# Fitting an antibody to the charged helices of a DUF465 protein

A helical surface crowded with lysines and carboxylates poses an awkward chemical problem: a side chain that reaches for an opposite charge can easily land beside a like one, and there is little hydrophobic surface to bury. The DUF465 domain-containing protein from Nitrospinota presented such a site to an antibody Fv. All structures and binding outcomes described here were predicted by computation, and none was measured.

Target sequence: MDIDPEVLEKAKSEIPEFKPLFDEHTRLKHQVEELNKRPYLTPEEELEKKKFQKQKLICKDKLESMLETLEPEAS

Starting Fv: VH: QVQLVQSGAEVKKPGASVKVSCKAFGYDFNGYSIHWVRQAPGQGLEWVGWIKRYGGSTNYAQKFQGRVTMTRDTSISTAYMELSRLRSDDTAVYYCARFDDREDIIDIWGQGTMVTVSS VL: DIQMTQSPSSVSASVGDRVTIACRASESVGSDLNWYQQRPGKAPQLLIYAASTLESGVPSRFSGSGSGTDFTLTINSLQPEDFATYYCQQFYRKPVTFGGGTKLEIK

Backbone model:
Amino acid sequence: MDIDPEVLEKAKSEIPEFKPLFDEHTRLKHQVEELNKRPYLTPEEELEKKKFQKQKLICKDKLESMLETLEPEAS
Amino acid sequence: QVQLVQSGAEVKKPGASVKVSCKAFGYDFNGYSIHWVRQAPGQGLEWVGWIKRYGGSTNYAQKFQGRVTMTRDTSISTAYMELSRLRSDDTAVYYCARFDDREDIIDIWGQGTMVTVSS
Amino acid sequence: DIQMTQSPSSVSASVGDRVTIACRASESVGSDLNWYQQRPGKAPQLLIYAASTLESGVPSRFSGSGSGTDFTLTINSLQPEDFATYYCQQFYRKPVTFGGGTKLEIK
């Protein structure tokens, strides 16, 4: 995920729902990566991967939206 | 047969502008972001910027800020990169590339467009 | 910006050799590291993503490893078609940055 570490830490501390969503995104990213390492997937596993990918992308978009609320003119 | 097809080579004089097109085939164009990457002769890859899927927000490398504009026309599945106030060191092959936001990868590259800037 | 440093900048090797290419990030990128192969006169092609996952169709003689700041690309049993330049690329944060490339020359 495309996040400046300082902005990430600020979001975790300032937006209560940010950390749970960030952790869920991280979990889904790991699950997709593990499925991608397999040479073959069953039809059920292909469906599961697509579901995880969709959920991951939803999390990513929400996280990015939350971060936009924190992009202040800081000094 | 997913592919990106770019416009042809361009020769420009310093101070001019160039607009490179990148037409997508075989996939849902609006659902993928497009990155632009250039490569000067004999050199490595340099990121120019990107235009995000759906809303079309853009992000440019600071080096190009103020000189580059990335746009797209979803009705014809085409992305554009326009670079203005060209200099000789802008001579490069310019690639468009499809970015899969689900996997955070560039998975499809255009064939490249050579832009030569010379007096 | 996250700087990506590749080493060596070039390497000469024989068919059948094992070649290892290193990529170092100036700060942790987790596993958000891709490898690309670019043959002369061609666009780059994705080789490995997420540090160690082979893209579909990539021969098993290619492998990637590492996390955080230190990554390697290994080619076992080098083949003539592996003559190319290899780039690492991080996508952990913007701007997206590439390593300087490693040119593989076959003796």

Antibody residues are marked HC (heavy chain) or LC (light chain) and numbered sequentially along each chain; unmarked residues belong to the target. Each candidate was made from and compared with the parent sequence, the best design at that point.

## CDR-H3 and the light-chain loops

The first candidate, HC Arg102 to Leu with LC Tyr92 to Lys, ranked worse. The arginine had rested against Gln53 and made a backbone hydrogen bond with Lys56, while the tyrosine only grazed Asp2 and Ile3. No reliable pose emerged. Leucine may have suited these polar surroundings poorly, but neither mutation was tested alone.

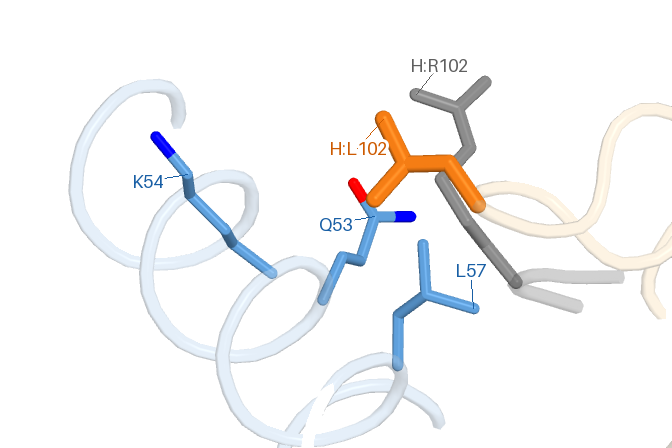
HC Arg102 to Leu near Gln53, Lys54 and Leu57, with the old side chain gray, the new one orange and target residues blue. Here and below, any dashes link polar atoms that lie close in one sampled model; the description keeps to bonds found in a majority of the models.

Combining HC Glu103 to Arg, LC Ser31 to Thr and LC Thr53 to Gln gave a candidate that ranked better and became the parent sequence. LC Gln53 kept the threonine's packing against Asn36 and added a hydrogen bond to its backbone, plausibly through the longer reach of the amide. HC Arg103 gave up the glutamate's hydrogen bonds to Asn36 and target Gln53, and LC Thr31 brushed Glu33 as the serine had.

The pose also shifted. HC Asp101 settled against Leu57 and LC Arg93 paired with Asp2, while CDR-H3 lost backbone hydrogen bonds to Lys56 and Lys60. No single mutation could take the credit.

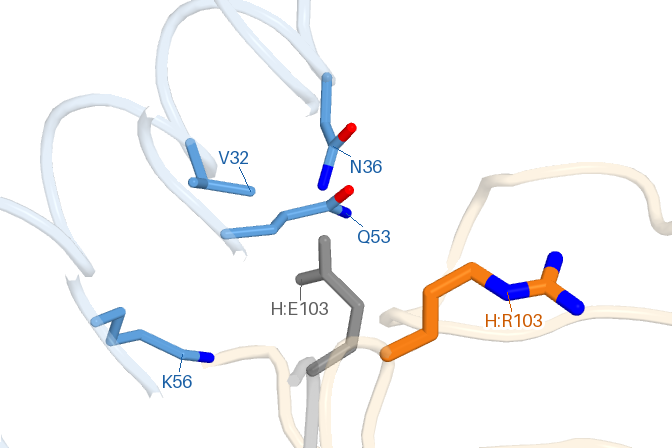
HC Glu103 to Arg beside target Val32, Asn36, Gln53 and Lys56.

HC Arg103 to Gln, LC Thr31 to Asn and LC Tyr92 to His together ranked far worse. The tyrosine had been packing against Asp2, but the other residues only skimmed target Gln53 and Glu33. Such modest contacts did not readily explain why the complex could no longer be placed with confidence.

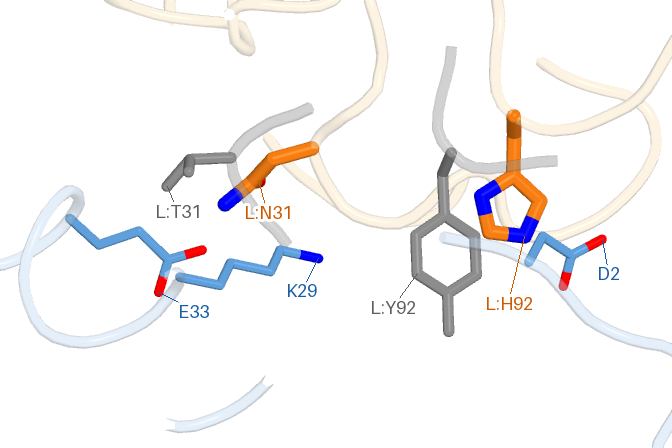
LC Tyr92 to His and LC Thr31 to Asn, with target Asp2, Lys29 and Glu33.

## The target's N-terminal segment

With LC Ser52 to Thr and LC Arg93 to Asn, the design ranked far worse. The serine had hardly reached Asn36, whereas the arginine had lain against Asp2 in a salt bridge. A short, neutral asparagine could not supply that charge, which may have contributed to the lack of a dependable pose.

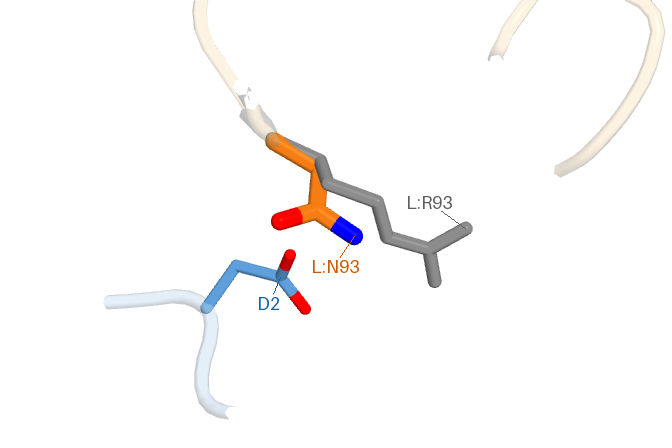
LC Arg93 to Asn near target Asp2, overlaid on the earlier pose.

Pairing LC Tyr49 to Glu with LC Arg93 to Tyr left the ranking about level, and neither was kept. The framework position, LC 49, lost a faint contact with Lys49, and LC Tyr93 exchanged the Asp2 salt bridge for packing against Pro5. In a shifted pose, HC Tyr54 met Asp61, HC Arg102 met Leu57 and HC Ser57 hydrogen-bonded to Glu68. These gains may have offset the lost ion pair.

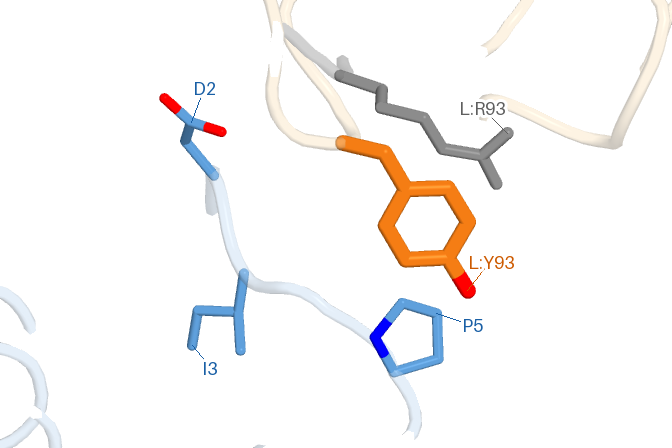
LC Arg93 to Tyr beside target Asp2, Ile3 and Pro5.

## The charges around Leu57 and Lys29

A candidate carrying HC Asp101 to Glu, HC Arg103 to Tyr and LC Asp32 to Leu ranked far worse. It altered the residue packed against Leu57, replaced a marginal contact with target Gln53 and removed the carboxylate paired with Lys29. Losing that salt bridge was a plausible cost, though there was no trustworthy pose to inspect.

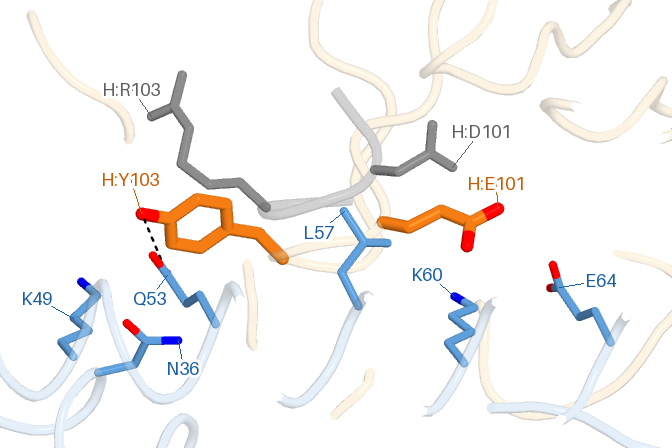
HC Asp101 to Glu and HC Arg103 to Tyr, with target Asn36, Lys49, Gln53, Leu57, Lys60 and Glu64.

HC Lys52 to Arg with LC Asp32 to Glu ranked far worse too. The original residues had formed salt bridges with Glu64 and Lys29, respectively. Both charges were preserved, yet the docking became uncertain, suggesting that side-chain length and shape mattered at one or both sites.

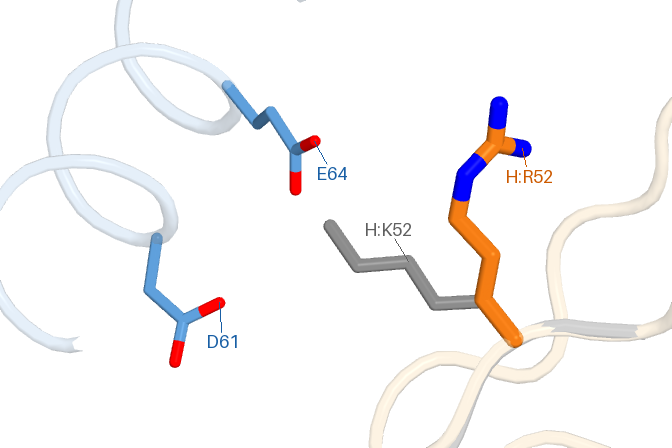
HC Lys52 to Arg near target Asp61 and Glu64, overlaid on the earlier pose.

Next came HC Arg53 to Ile and HC Arg103 to Glu, which ranked far worse and gave no convincing complex. HC Arg53 had packed against Leu57 while pairing with Asp61, a natural fit for a long aliphatic stem with a charged tip. Isoleucine offered only the hydrophobic part, although restoring the glutamate near target Gln53 may also have mattered.

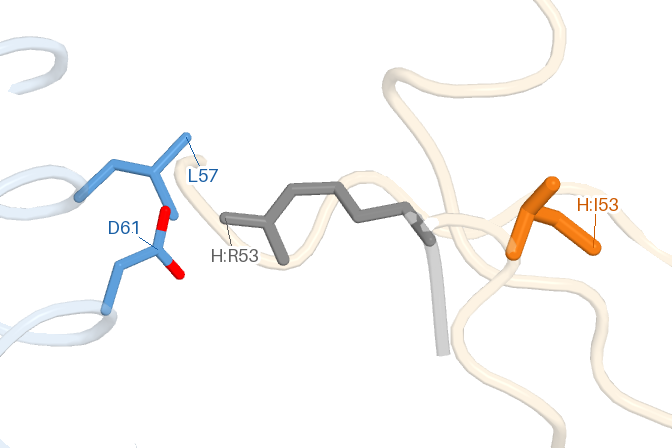
HC Arg53 to Ile near target Leu57 and Asp61, overlaid on the earlier pose.

Lengthening two acids, HC Asp101 to Glu and LC Asp32 to Glu, made the design rank worse. HC Glu101 traded packing against Leu57 for a salt bridge with Lys60, but came close to Asp61 and Glu64. LC Glu32 still paired with Lys29 and still sat near Glu33. The added repulsion may have outweighed new contacts from HC Arg102 to Leu57 and from LC Gln53 to Lys49.

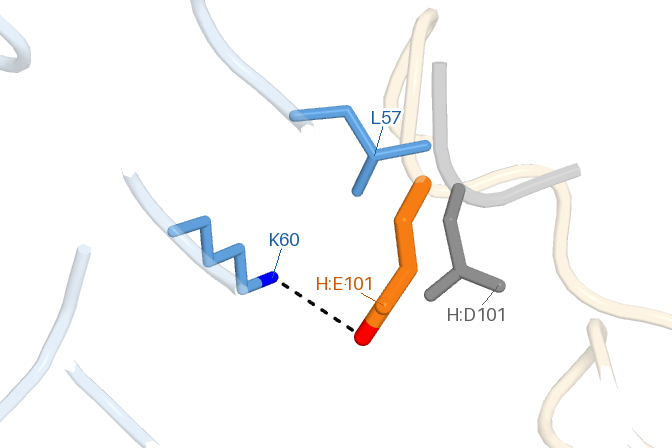
HC Asp101 to Glu beside target Leu57 and Lys60.

When HC Arg53 to Ser accompanied LC Arg93 to Tyr, the candidate ranked far worse. The arginines that had engaged Leu57, Asp61 and Asp2 were gone, and the pose was unresolved. Because LC Tyr93 had been tolerated in another pairing, the small, uncharged serine was the likelier cause.

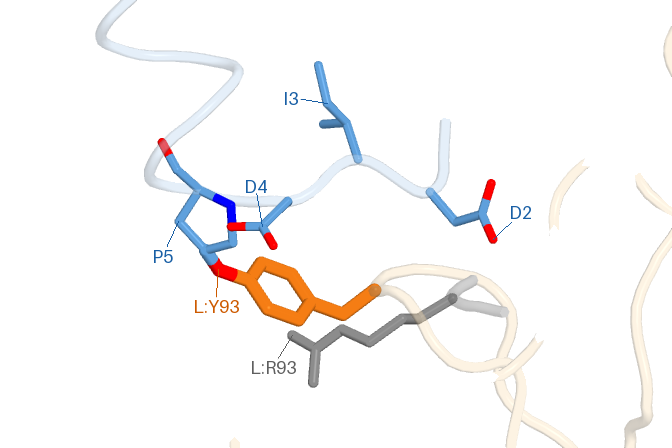
LC Arg93 to Tyr with target Asp2, Ile3, Asp4 and Pro5.

## CDR-L2 at Asn36

HC Ile105 to Val with LC Ser52 to Asn ranked better, and both mutations were carried forward. Where the serine had only brushed Asn36, the asparagine hydrogen-bonded to its backbone, and neighbouring LC Gln53 gained a hydrogen bond to Lys49. HC 105 made no steady target contact before or after. The longer amide was therefore the more evident explanation, though an indirect effect of valine remained possible.

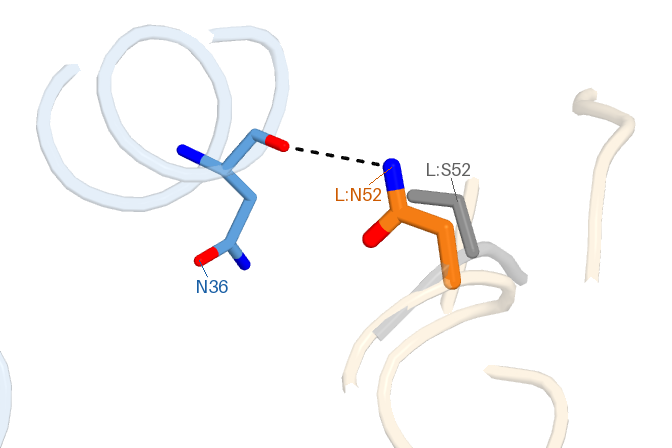
LC Ser52 to Asn beside target Asn36.

## The heavy-chain loops along the helix

The candidate with HC Tyr54 to Leu and LC Phe91 to Gln ranked better and became the parent sequence. HC Leu54 packed against Asp61, where the tyrosine had held no steady contact, while LC 91 lacked one in either form. The salt bridge from HC Lys52 to Glu64 disappeared, so it was apparently dispensable here. Leucine may simply have fitted the helix surface more closely.

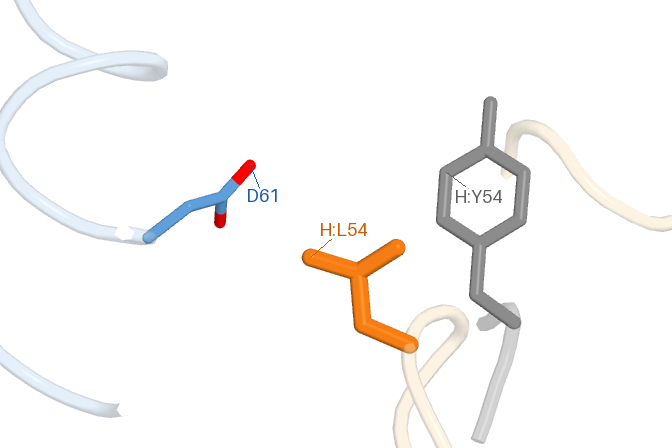
HC Tyr54 to Leu beside target Asp61.

Introducing aromatic rings, HC Arg53 to Phe and LC Asp32 to Tyr, left the design ranking far worse, without a credible pose. Phenylalanine could in principle cover Leu57, but neither ring could replace the salt bridges to Asp61 and Lys29.

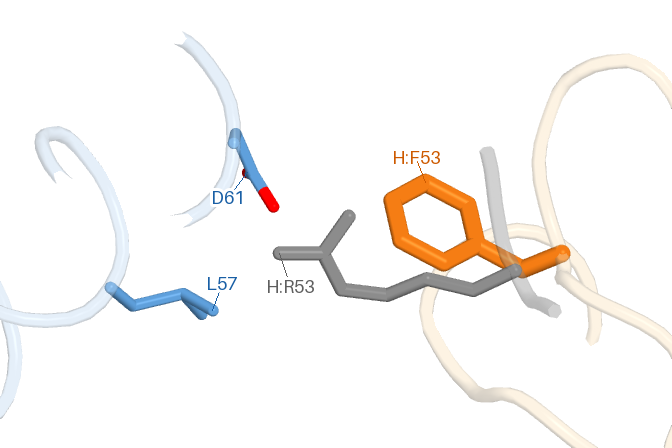
HC Arg53 to Phe near target Leu57 and Asp61, overlaid on the earlier pose.

HC Arg53 to His plus HC Asp104 to Trp also ranked far worse. HC Asp104 had bridged Lys56 and Lys60, which a bulky, neutral indole could not do, and histidine lacked the reach and dependable charge that arginine had offered Asp61. Either loss might explain the poorly defined complex.

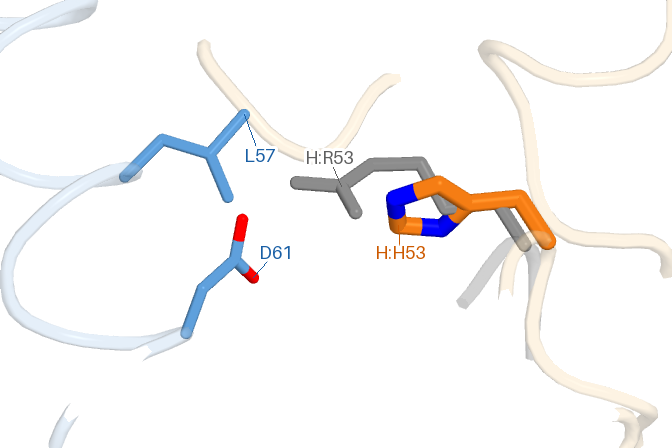
HC Arg53 to His near target Leu57 and Asp61, overlaid on the earlier pose.

After HC Arg102 to Gly and LC Asp32 to Leu, the candidate ranked far worse. Glycine removed a positive charge near Lys54 but only skimmed target Gln53, Lys56 and Leu57. LC Leu32 lost the Lys29 salt bridge and found no steady substitute. That loss, perhaps with a more flexible CDR-H3, seemed to outweigh any relief from repulsion.

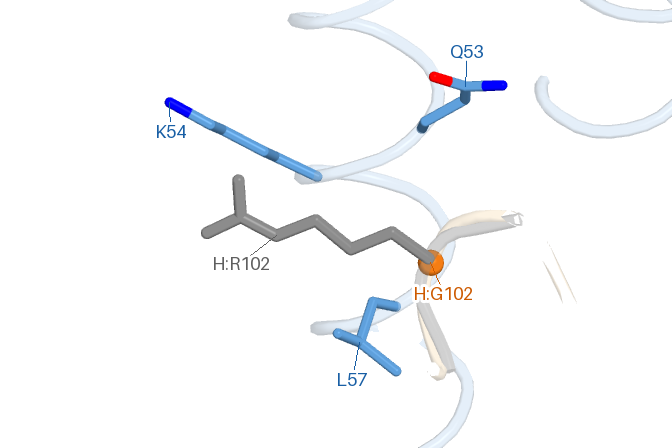
HC Arg102 to Gly with target Gln53, Lys54 and Leu57.

## The Asp61 and Asn36 patches

The combination of HC Arg53 to Phe, LC Asn52 to Ser and LC Arg93 to Asn ranked far worse. It replaced the side chains engaging Leu57 and Asp61, the Asn36 backbone and Asp2 all at once. With no reliable pose, the cost could not be apportioned.

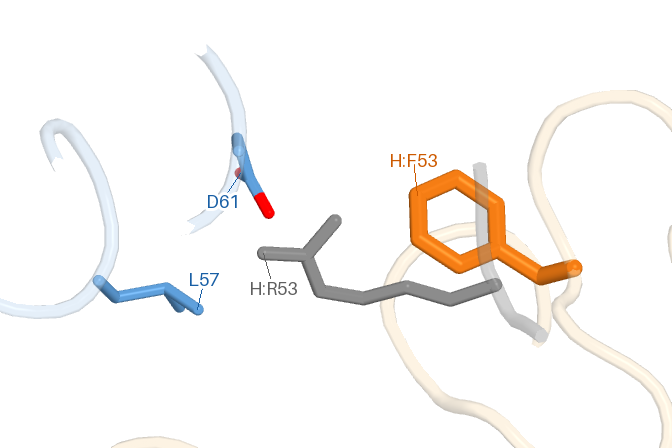
HC Arg53 to Phe superimposed on the earlier pose, with target Leu57 and Asp61.

LC Thr31 to Lys with LC Gln53 to Lys ranked far worse and left the docking uncertain. The threonine had merely grazed Glu33, but the glutamine had hydrogen-bonded to both Lys49 and the Asn36 backbone. A lysine side chain cannot accept a hydrogen bond, and at LC 53 it may have repelled Lys49.

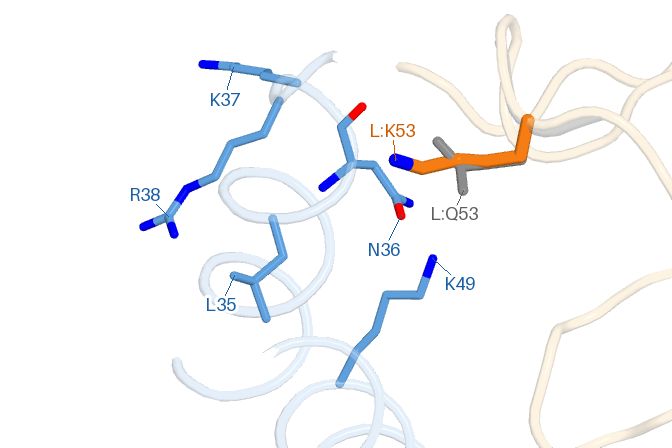
LC Gln53 to Lys overlaid on the earlier pose, with target Leu35, Asn36, Lys37, Arg38 and Lys49.

## The whole interface

The best design carried HC Tyr54 to Leu, HC Glu103 to Arg, HC Ile105 to Val, LC Ser31 to Thr, LC Ser52 to Asn, LC Thr53 to Gln and LC Phe91 to Gln. It ranked far better than the start, and its interface was predicted with moderate confidence.

Final Fv: VH: QVQLVQSGAEVKKPGASVKVSCKAFGYDFNGYSIHWVRQAPGQGLEWVGWIKRLGGSTNYAQKFQGRVTMTRDTSISTAYMELSRLRSDDTAVYYCARFDDRRDVIDIWGQGTMVTVSS VL: DIQMTQSPSSVSASVGDRVTIACRASESVGTDLNWYQQRPGKAPQLLIYAANQLESGVPSRFSGSGSGTDFTLTINSLQPEDFATYYCQQQYRKPVTFGGGTKLEIK

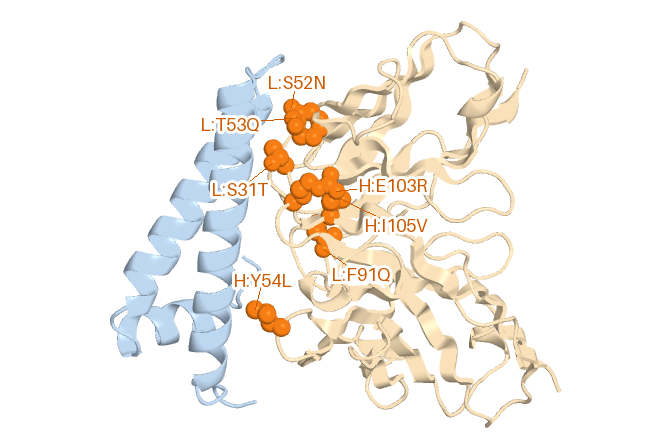
The final complex, with the target pale blue, the antibody pale orange and side chains that differ from the start as orange spheres.

Because mutations always came in groups, the preferences at individual positions remained inferences. The predictions favored arginine at HC 53 to span Leu57 and Asp61, with leucine beside it at HC 54. They favored short acids: LC Asp32 for Lys29, HC Asp104 for Lys56 and Lys60, and HC Asp101 against Leu57. Neutral amides at LC 52 and LC 53 suited the Asn36 backbone, while LC 93 appeared to accept arginine or tyrosine against the N-terminal segment. The changes to avoid were neutral replacements for HC Arg53, HC Asp104 or LC Asp32, longer acids beside the target's carboxylates, and a positive charge next to Lys49.